User: The target is an archaeal Toprim domain-containing protein, and the binder is an antibody Fv.

Target sequence: MSLSRRKFDYILEHVKRLKELSMECPVIVEGARDEQALRAVGVEGEILKVQTAGSVVEFCEGIAARYDEVILFTDLDSAGKRIGKAVKKYLTDKGVKVDDNTAKRLMYALDTAEAENLSKRFEKACRRFRYP

Starting design: VH: QVQLQQPGTDLVKPGASVKLSCKASGYTFTSYSMHWVKQRPGQGLEWIGNIYPKNGATNQNEKFKNKATLTVDKSSSTAYMHLSSLTSEDSAVYYCAIGGEETLYWGQGTTLTVSS VL: DIVMTQSQKFMSTSVGDRVSVTCKASQNVEDDVAWYQQKPGQSPKALIYSASTRRSGVPDRFTGSGSGTDFTLTISDVQSEDLTEYFCEQIYRKTPTFGGGTKLEIK

The two are predicted to dock like this:
Amino acid sequence: MSLSRRKFDYILEHVKRLKELSMECPVIVEGARDEQALRAVGVEGEILKVQTAGSVVEFCEGIAARYDEVILFTDLDSAGKRIGKAVKKYLTDKGVKVDDNTAKRLMYALDTAEAENLSKRFEKACRRFRYP
Amino acid sequence: QVQLQQPGTDLVKPGASVKLSCKASGYTFTSYSMHWVKQRPGQGLEWIGNIYPKNGATNQNEKFKNKATLTVDKSSSTAYMHLSSLTSEDSAVYYCAIGGEETLYWGQGTTLTVSS
Amino acid sequence: DIVMTQSQKFMSTSVGDRVSVTCKASQNVEDDVAWYQQKPGQSPKALIYSASTRRSGVPDRFTGSGSGTDFTLTISDVQSEDLTEYFCEQIYRKTPTFGGGTKLEIK
């Protein structure tokens, strides 16, 4: 899929939105490679990794005790959707607001289903549009 | 349809400064980065830097960080490059260019001659 | 900085021939390479981007190939207007760099 100016502006807007939101609530990813990718696009807020807990339930209980809102940034493949669905259901049932739209829109615009590839895809787009 | 208008020549004395202009038309000025490239005979093409007019973000070749300053005037769709402390090594053709279809679209260039 | 080397500064060819201009990057630049044509007294004109994609309006006798460090611009059925200078450019890093150029001359 060729990258258009309008799509590039959309990507820039959503990277900015992610960075701003991350300063106010934590971003949930699956593992360390995903965290590295988000840090590389400039996310400076708290990033929580599902893989550091013994179970999804254990992970979500820790979050529900601490946070009112989270950003869900798991992969869009079948395994990532399963994990994301479970996390979203548990946290929503506990009254935590879950934003998974920012991640989906950004990964779709960058033609990737894997959060770990986000920074590589974003950097490639910036190079092709010669963005400073 | 896209046009980048640059003055054809400029003659300046060593030690002076100059502000080179690039007036853009035929596209949405704020949506594309503007680039500056230097060409001297025997030295080839050297990228100087770029500026994104929408937010003013810049990136510059380290070689030129103390030589060139890039600005834009969004109201007139004009990009500027200010060159300071001119020497004979600054004599060159200077191009402005914009990114489209992942390549550069070049202006016709300004030939700058630095001579006493 | 990434050095882009065009080892042949001059190449002799004839109208109707096939000629290949090479460009070598000092490190892996993926496919982030563009090719330009420059006629005397004129500004560069873009031919190829992403190593192999022809820009709109460029004749199909111009073909780009390569990835990583080794890149080639091939001109099949050379025309008289093609006897000019060609540059590669890498955009993999934030500071783009250009090859030194290759001039095609009549044999």

Where is the site?

Reply: It spans a helix near the target's N-terminus, a basic helix near its C-terminus, and the tail of R130, Y131 and P132. Numbering is sequential along each chain. All structures, and all verdicts on whether a change helps, harms or preserves binding, are computed rather than measured.

User: What does heavy-chain S to D at position 33, in CDR-H1, do?

Reply: Predicted binding is weaker. The serine hydrogen-bonds to the target's R130 backbone, where a charged carboxylate may fit less well. The mutant has no reliable pose to confirm that.

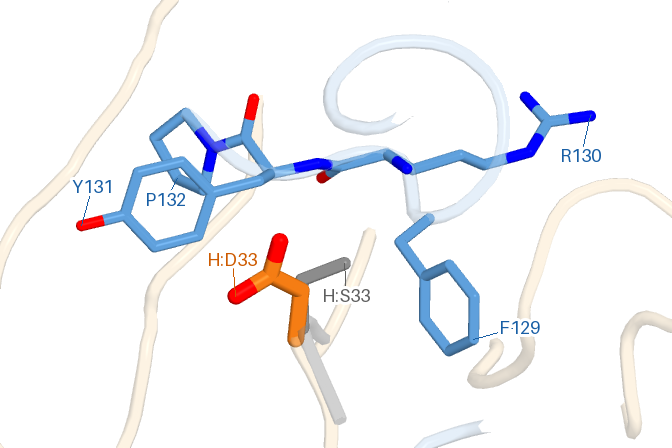
Heavy-chain S to D at position 33 is overlaid on the earlier pose, with the old side chain gray, the new orange, and target F129 to P132 blue. Each close-up shows one of several predicted models, with close polar atoms joined by dashes; the discussion ignores those that don't recur across predictions.

User: And light-chain E to Q at position 89, in CDR-L3?

Reply: This is a far poorer predicted binder. The glutamate forms a salt bridge with target R130. Glutamine's contacts are uncertain, but it is similar in size and neutral, suggesting that the charge matters.

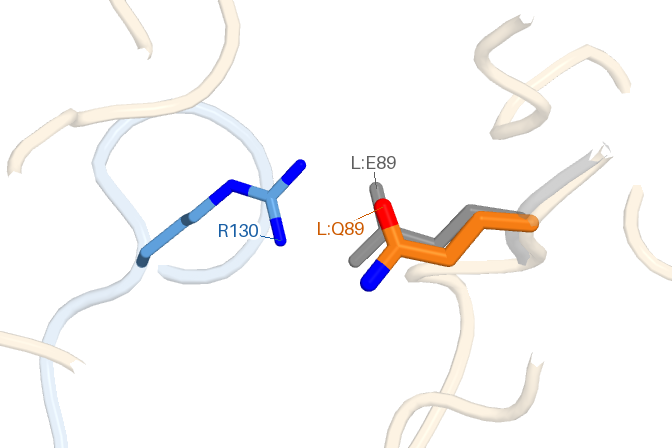
Light-chain E to Q at position 89 is overlaid on the earlier pose beside target R130.

User: What about heavy-chain Y to Q at position 32, S to N at position 33 and E to R at position 102?

Reply: Predicted binding is much weaker, with no dependable pose. Originally, heavy-chain Y32 rests against target R5, S33 bonds to the tail, and E102 in CDR-H3 pairs with target R128. Arginine there could repel R128, though no change is isolated.

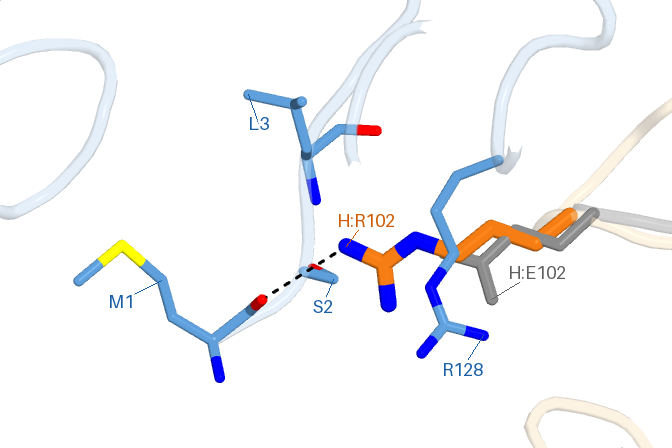
Heavy-chain E to R at position 102 appears with target M1, S2, L3 and R128.

User: Suppose heavy-chain Y to Q at position 32 comes with heavy-chain G to L at position 56 and light-chain K to P at position 94?

Reply: Predicted binding is about the same, so the start remains the running best. Heavy-chain Q32 only grazes target R5, neither residue at position 56 makes a lasting contact, and the proline loses the lysine's faint touch on target P132. The tyrosine's packing seems dispensable.

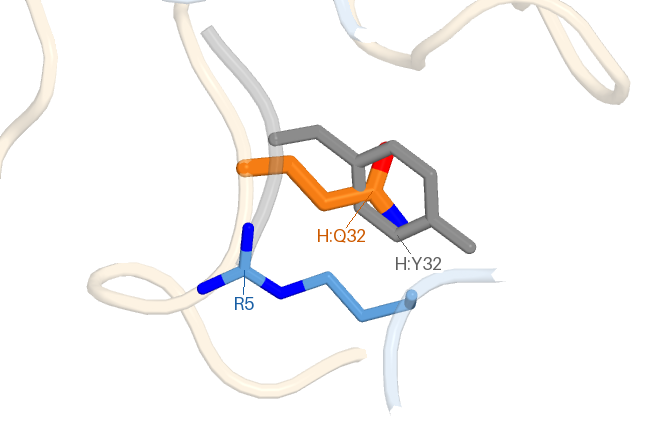
Heavy-chain Y to Q at position 32 is shown beside target R5.

User: How about heavy-chain Y to N at position 52 with light-chain Y to D at position 92?

Reply: The pair makes a much poorer predicted binder. Heavy-chain Y52, in CDR-H2, hydrogen-bonds to target D9 and lies against Y131 and P132, while light-chain Y92 meets target R127 through packing and a backbone hydrogen bond. Smaller polar residues probably sacrifice packing, but their placement is unclear.

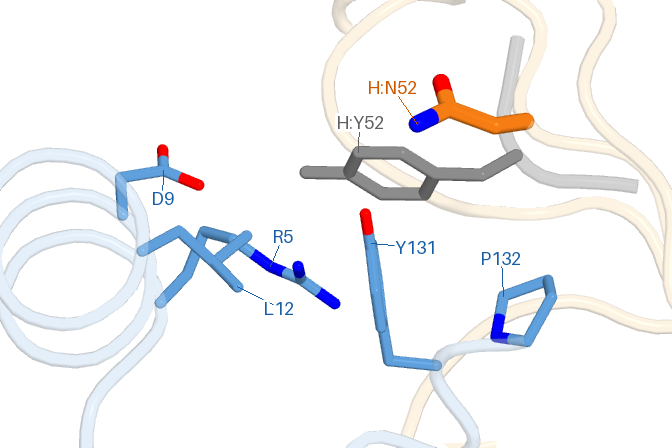
Heavy-chain Y to N at position 52 is overlaid on the earlier pose near target D9, Y131 and P132.

User: What happens with light-chain D to P at position 31, in CDR-L1?

Reply: Predicted binding becomes far weaker. The aspartate forms salt bridges with target K124 and R128. Proline cannot, and it might also distort the loop, though there is no trustworthy pose to check.

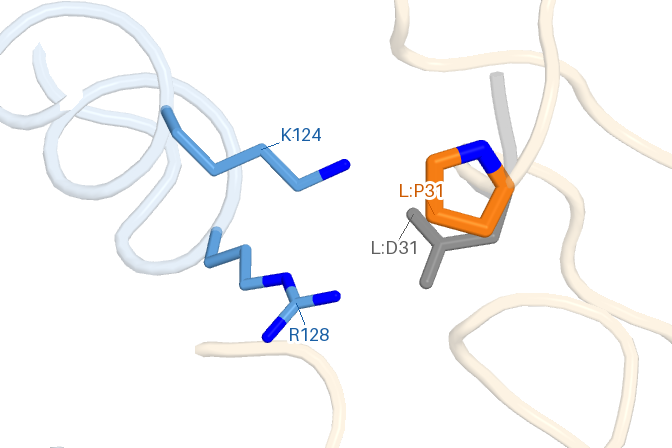
Light-chain D to P at position 31 is overlaid on the earlier pose near target K124 and R128.

User: And heavy-chain Y to T at position 52 with light-chain Y to W at position 92?

Reply: This mutant is a far poorer predicted binder and cannot be placed reliably. Threonine may be too small to cover target Y131 and P132 as tyrosine does, or tryptophan too bulky beside target R127.

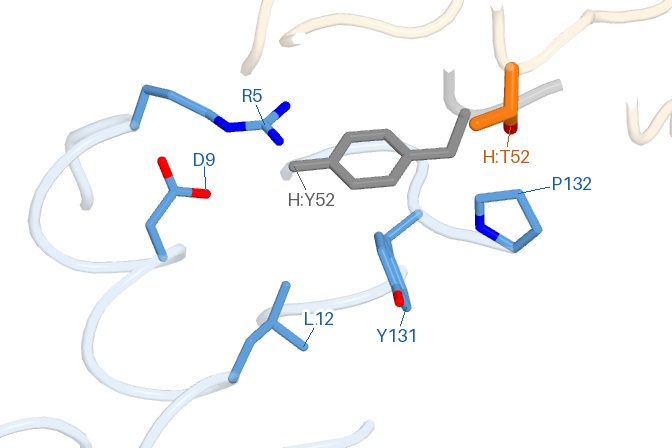
Heavy-chain Y to T at position 52 appears with target D9, Y131 and P132.

User: What of heavy-chain L to Q at position 104 with light-chain D to Y at position 31?

Reply: Together they give much weaker predicted binding. The leucine lies against target R130, and the aspartate pairs with target K124 and R128. The new contacts are unresolved, so lost nonpolar packing, lost charge or both could be responsible.

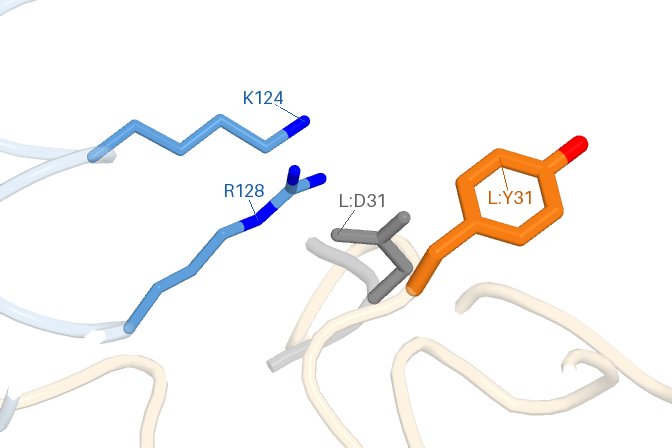
Light-chain D to Y at position 31 is shown with target K124 and R128.

User: How does heavy-chain Y to K at position 52 fare alone?

Reply: It yields a much poorer predicted binder, without a credible pose. A flexible, charged lysine presumably cannot replace the ring's broad contact with target Y131 and P132.

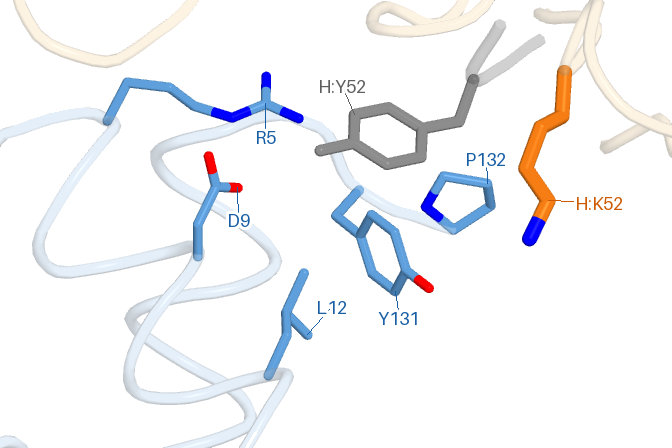
Heavy-chain Y to K at position 52 is drawn among target R5, D9, L12, Y131 and P132.

User: And heavy-chain G to L at position 100, in CDR-H3?

Reply: Predicted binding is stronger, and this mutant becomes the running best. Neither residue touches the target consistently, so direct contacts don't explain it. Elsewhere, heavy-chain K54 gains a salt bridge with target D9, and light-chain I91 settles against target R130. Hydrogen bonds to R130 from light-chain Y36 and the heavy-chain E102 backbone disappear, as does the bridge from light-chain D31 to target R128. Leucine may restrict the loop and shift the fit.

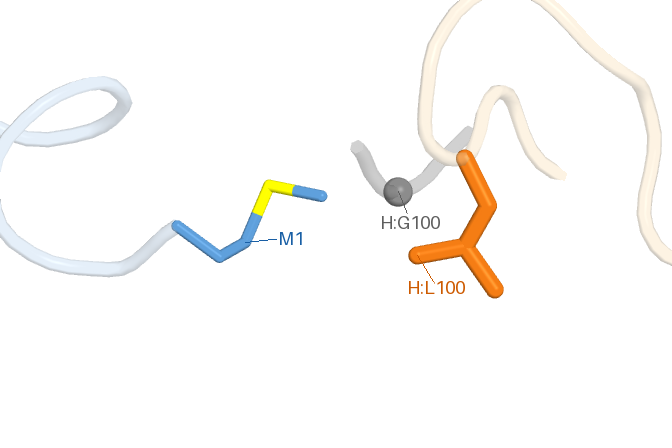
Heavy-chain G to L at position 100 appears with target M1.

User: From there, what about heavy-chain N to R at position 50 and L to Y at position 100?

Reply: Predicted binding is far weaker, with no convincing pose. Heavy-chain N50, in CDR-H2, hydrogen-bonds to the target's R130 backbone and touches P132. A long, positive arginine may crowd that tail, although the tyrosine could also disturb CDR-H3.

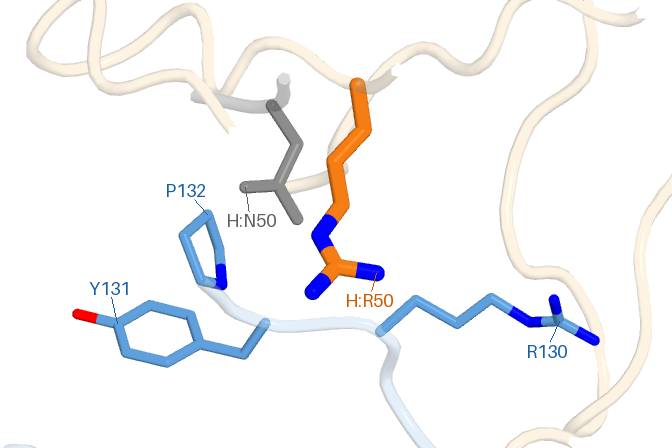
Heavy-chain N to R at position 50 is shown with target R130, Y131 and P132.

User: What do heavy-chain S to Y at position 31 and Y to W at position 52 do?

Reply: They make a better predicted binder, and both join the running best. Heavy-chain W52 gives up the tyrosine's hydrogen bond to target D9 and contact with L12, but keeps Y131 and P132 and adds R5, F8 and F129. Heavy-chain Y31 retains the serine's backbone hydrogen bond to target R5, though positions 31 and 32 lose their packing there.

Nearby, the heavy-chain T30 backbone bonds to target R5, heavy-chain S33 bonds to the target's F129 backbone, and heavy-chain K54 nears the like-charged R5. The larger ring plausibly helps by covering more nonpolar surface, but neither change is tested alone.

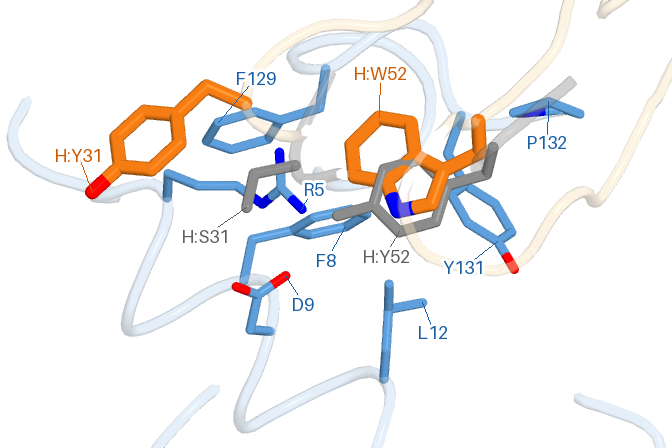
Heavy-chain Y to W at position 52 and S to Y at position 31 appear with target R5, F8, F129, Y131 and P132.

User: How about heavy-chain Y to V at position 32 with light-chain Y to V at position 92?

Reply: The result is much weaker predicted binding. In the running best, heavy-chain Y32 only brushes target R5, while light-chain Y92 leans on target R127. Short, beta-branched valine might lose that reach or strain either loop, but the mutant's pose is uncertain.

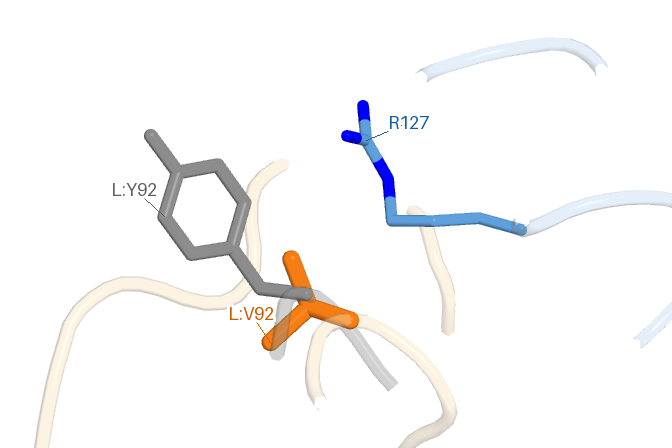
Light-chain Y to V at position 92 is drawn beside target R127.

User: And heavy-chain I to T at position 51, with light-chain Y to L at position 92 and K to P at position 94?

Reply: Predicted binding is stronger, so all three are carried forward. Heavy-chain T51, like the isoleucine, hardly reaches target P132. Light-chain L92 preserves packing against target R127, while the proline loses the lysine's hydrogen bond and packing with target P132. Light-chain I91 now also meets R127, and light-chain R93 forms a salt bridge with target E123 and contacts C126. CDR-L3 may settle differently, though no single change can take the credit.

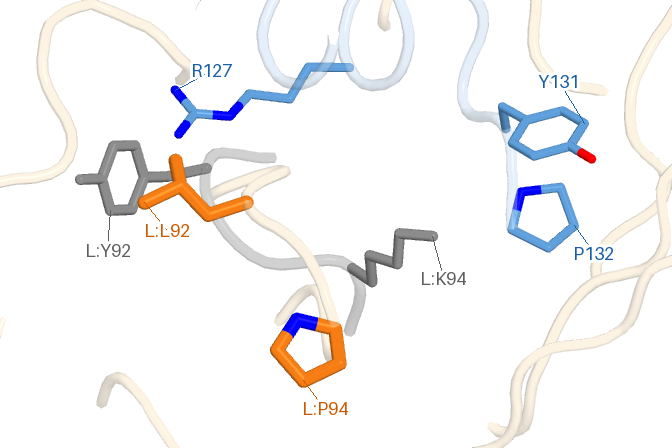
Light-chain Y to L at position 92 and K to P at position 94 appear with target R127, Y131 and P132.

User: Which design is best overall?

Reply: That last mutant, a far better predicted binder than the start, with a moderately confident modelled interface. It carries heavy-chain Y31, T51, W52 and L100, and light-chain L92 and P94.

Final design: VH: QVQLQQPGTDLVKPGASVKLSCKASGYTFTYYSMHWVKQRPGQGLEWIGNTWPKNGATNQNEKFKNKATLTVDKSSSTAYMHLSSLTSEDSAVYYCAIGLEETLYWGQGTTLTVSS VL: DIVMTQSQKFMSTSVGDRVSVTCKASQNVEDDVAWYQQKPGQSPKALIYSASTRRSGVPDRFTGSGSGTDFTLTISDVQSEDLTEYFCEQILRPTPTFGGGTKLEIK

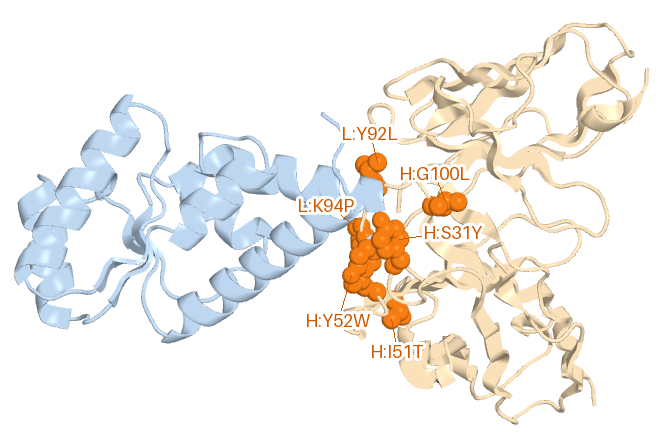
The whole final complex shows the target pale blue, the binder pale orange, and side chains that differ from the start as orange spheres.

User: So what does this target want from a binder?

Reply: The predictions favor acidic side chains facing its basic residues: light-chain E89 at target R130, and light-chain E30, D31 and D32 around target K124 and R127. Heavy-chain E102 lies along target R128, and light-chain R93 complements target E123. Nonpolar packing supports these, with heavy-chain L104 and light-chain I91 against target R130, and leucine or tyrosine at light-chain position 92 against target R127.

They also favor a large aromatic at heavy-chain position 52, spanning target F8, F129, Y131 and P132, and small, neutral, polar heavy-chain S33 and N50 along the tail's backbone. Leucine at heavy-chain position 100 helps, apparently indirectly.

They argue against removing the acids at light-chain positions 31 and 89, losing the ring at heavy-chain position 52, or putting aspartate at heavy-chain position 33. Arginine at heavy-chain position 50 or 102 also looks unfavorable, though that evidence comes only from combined changes.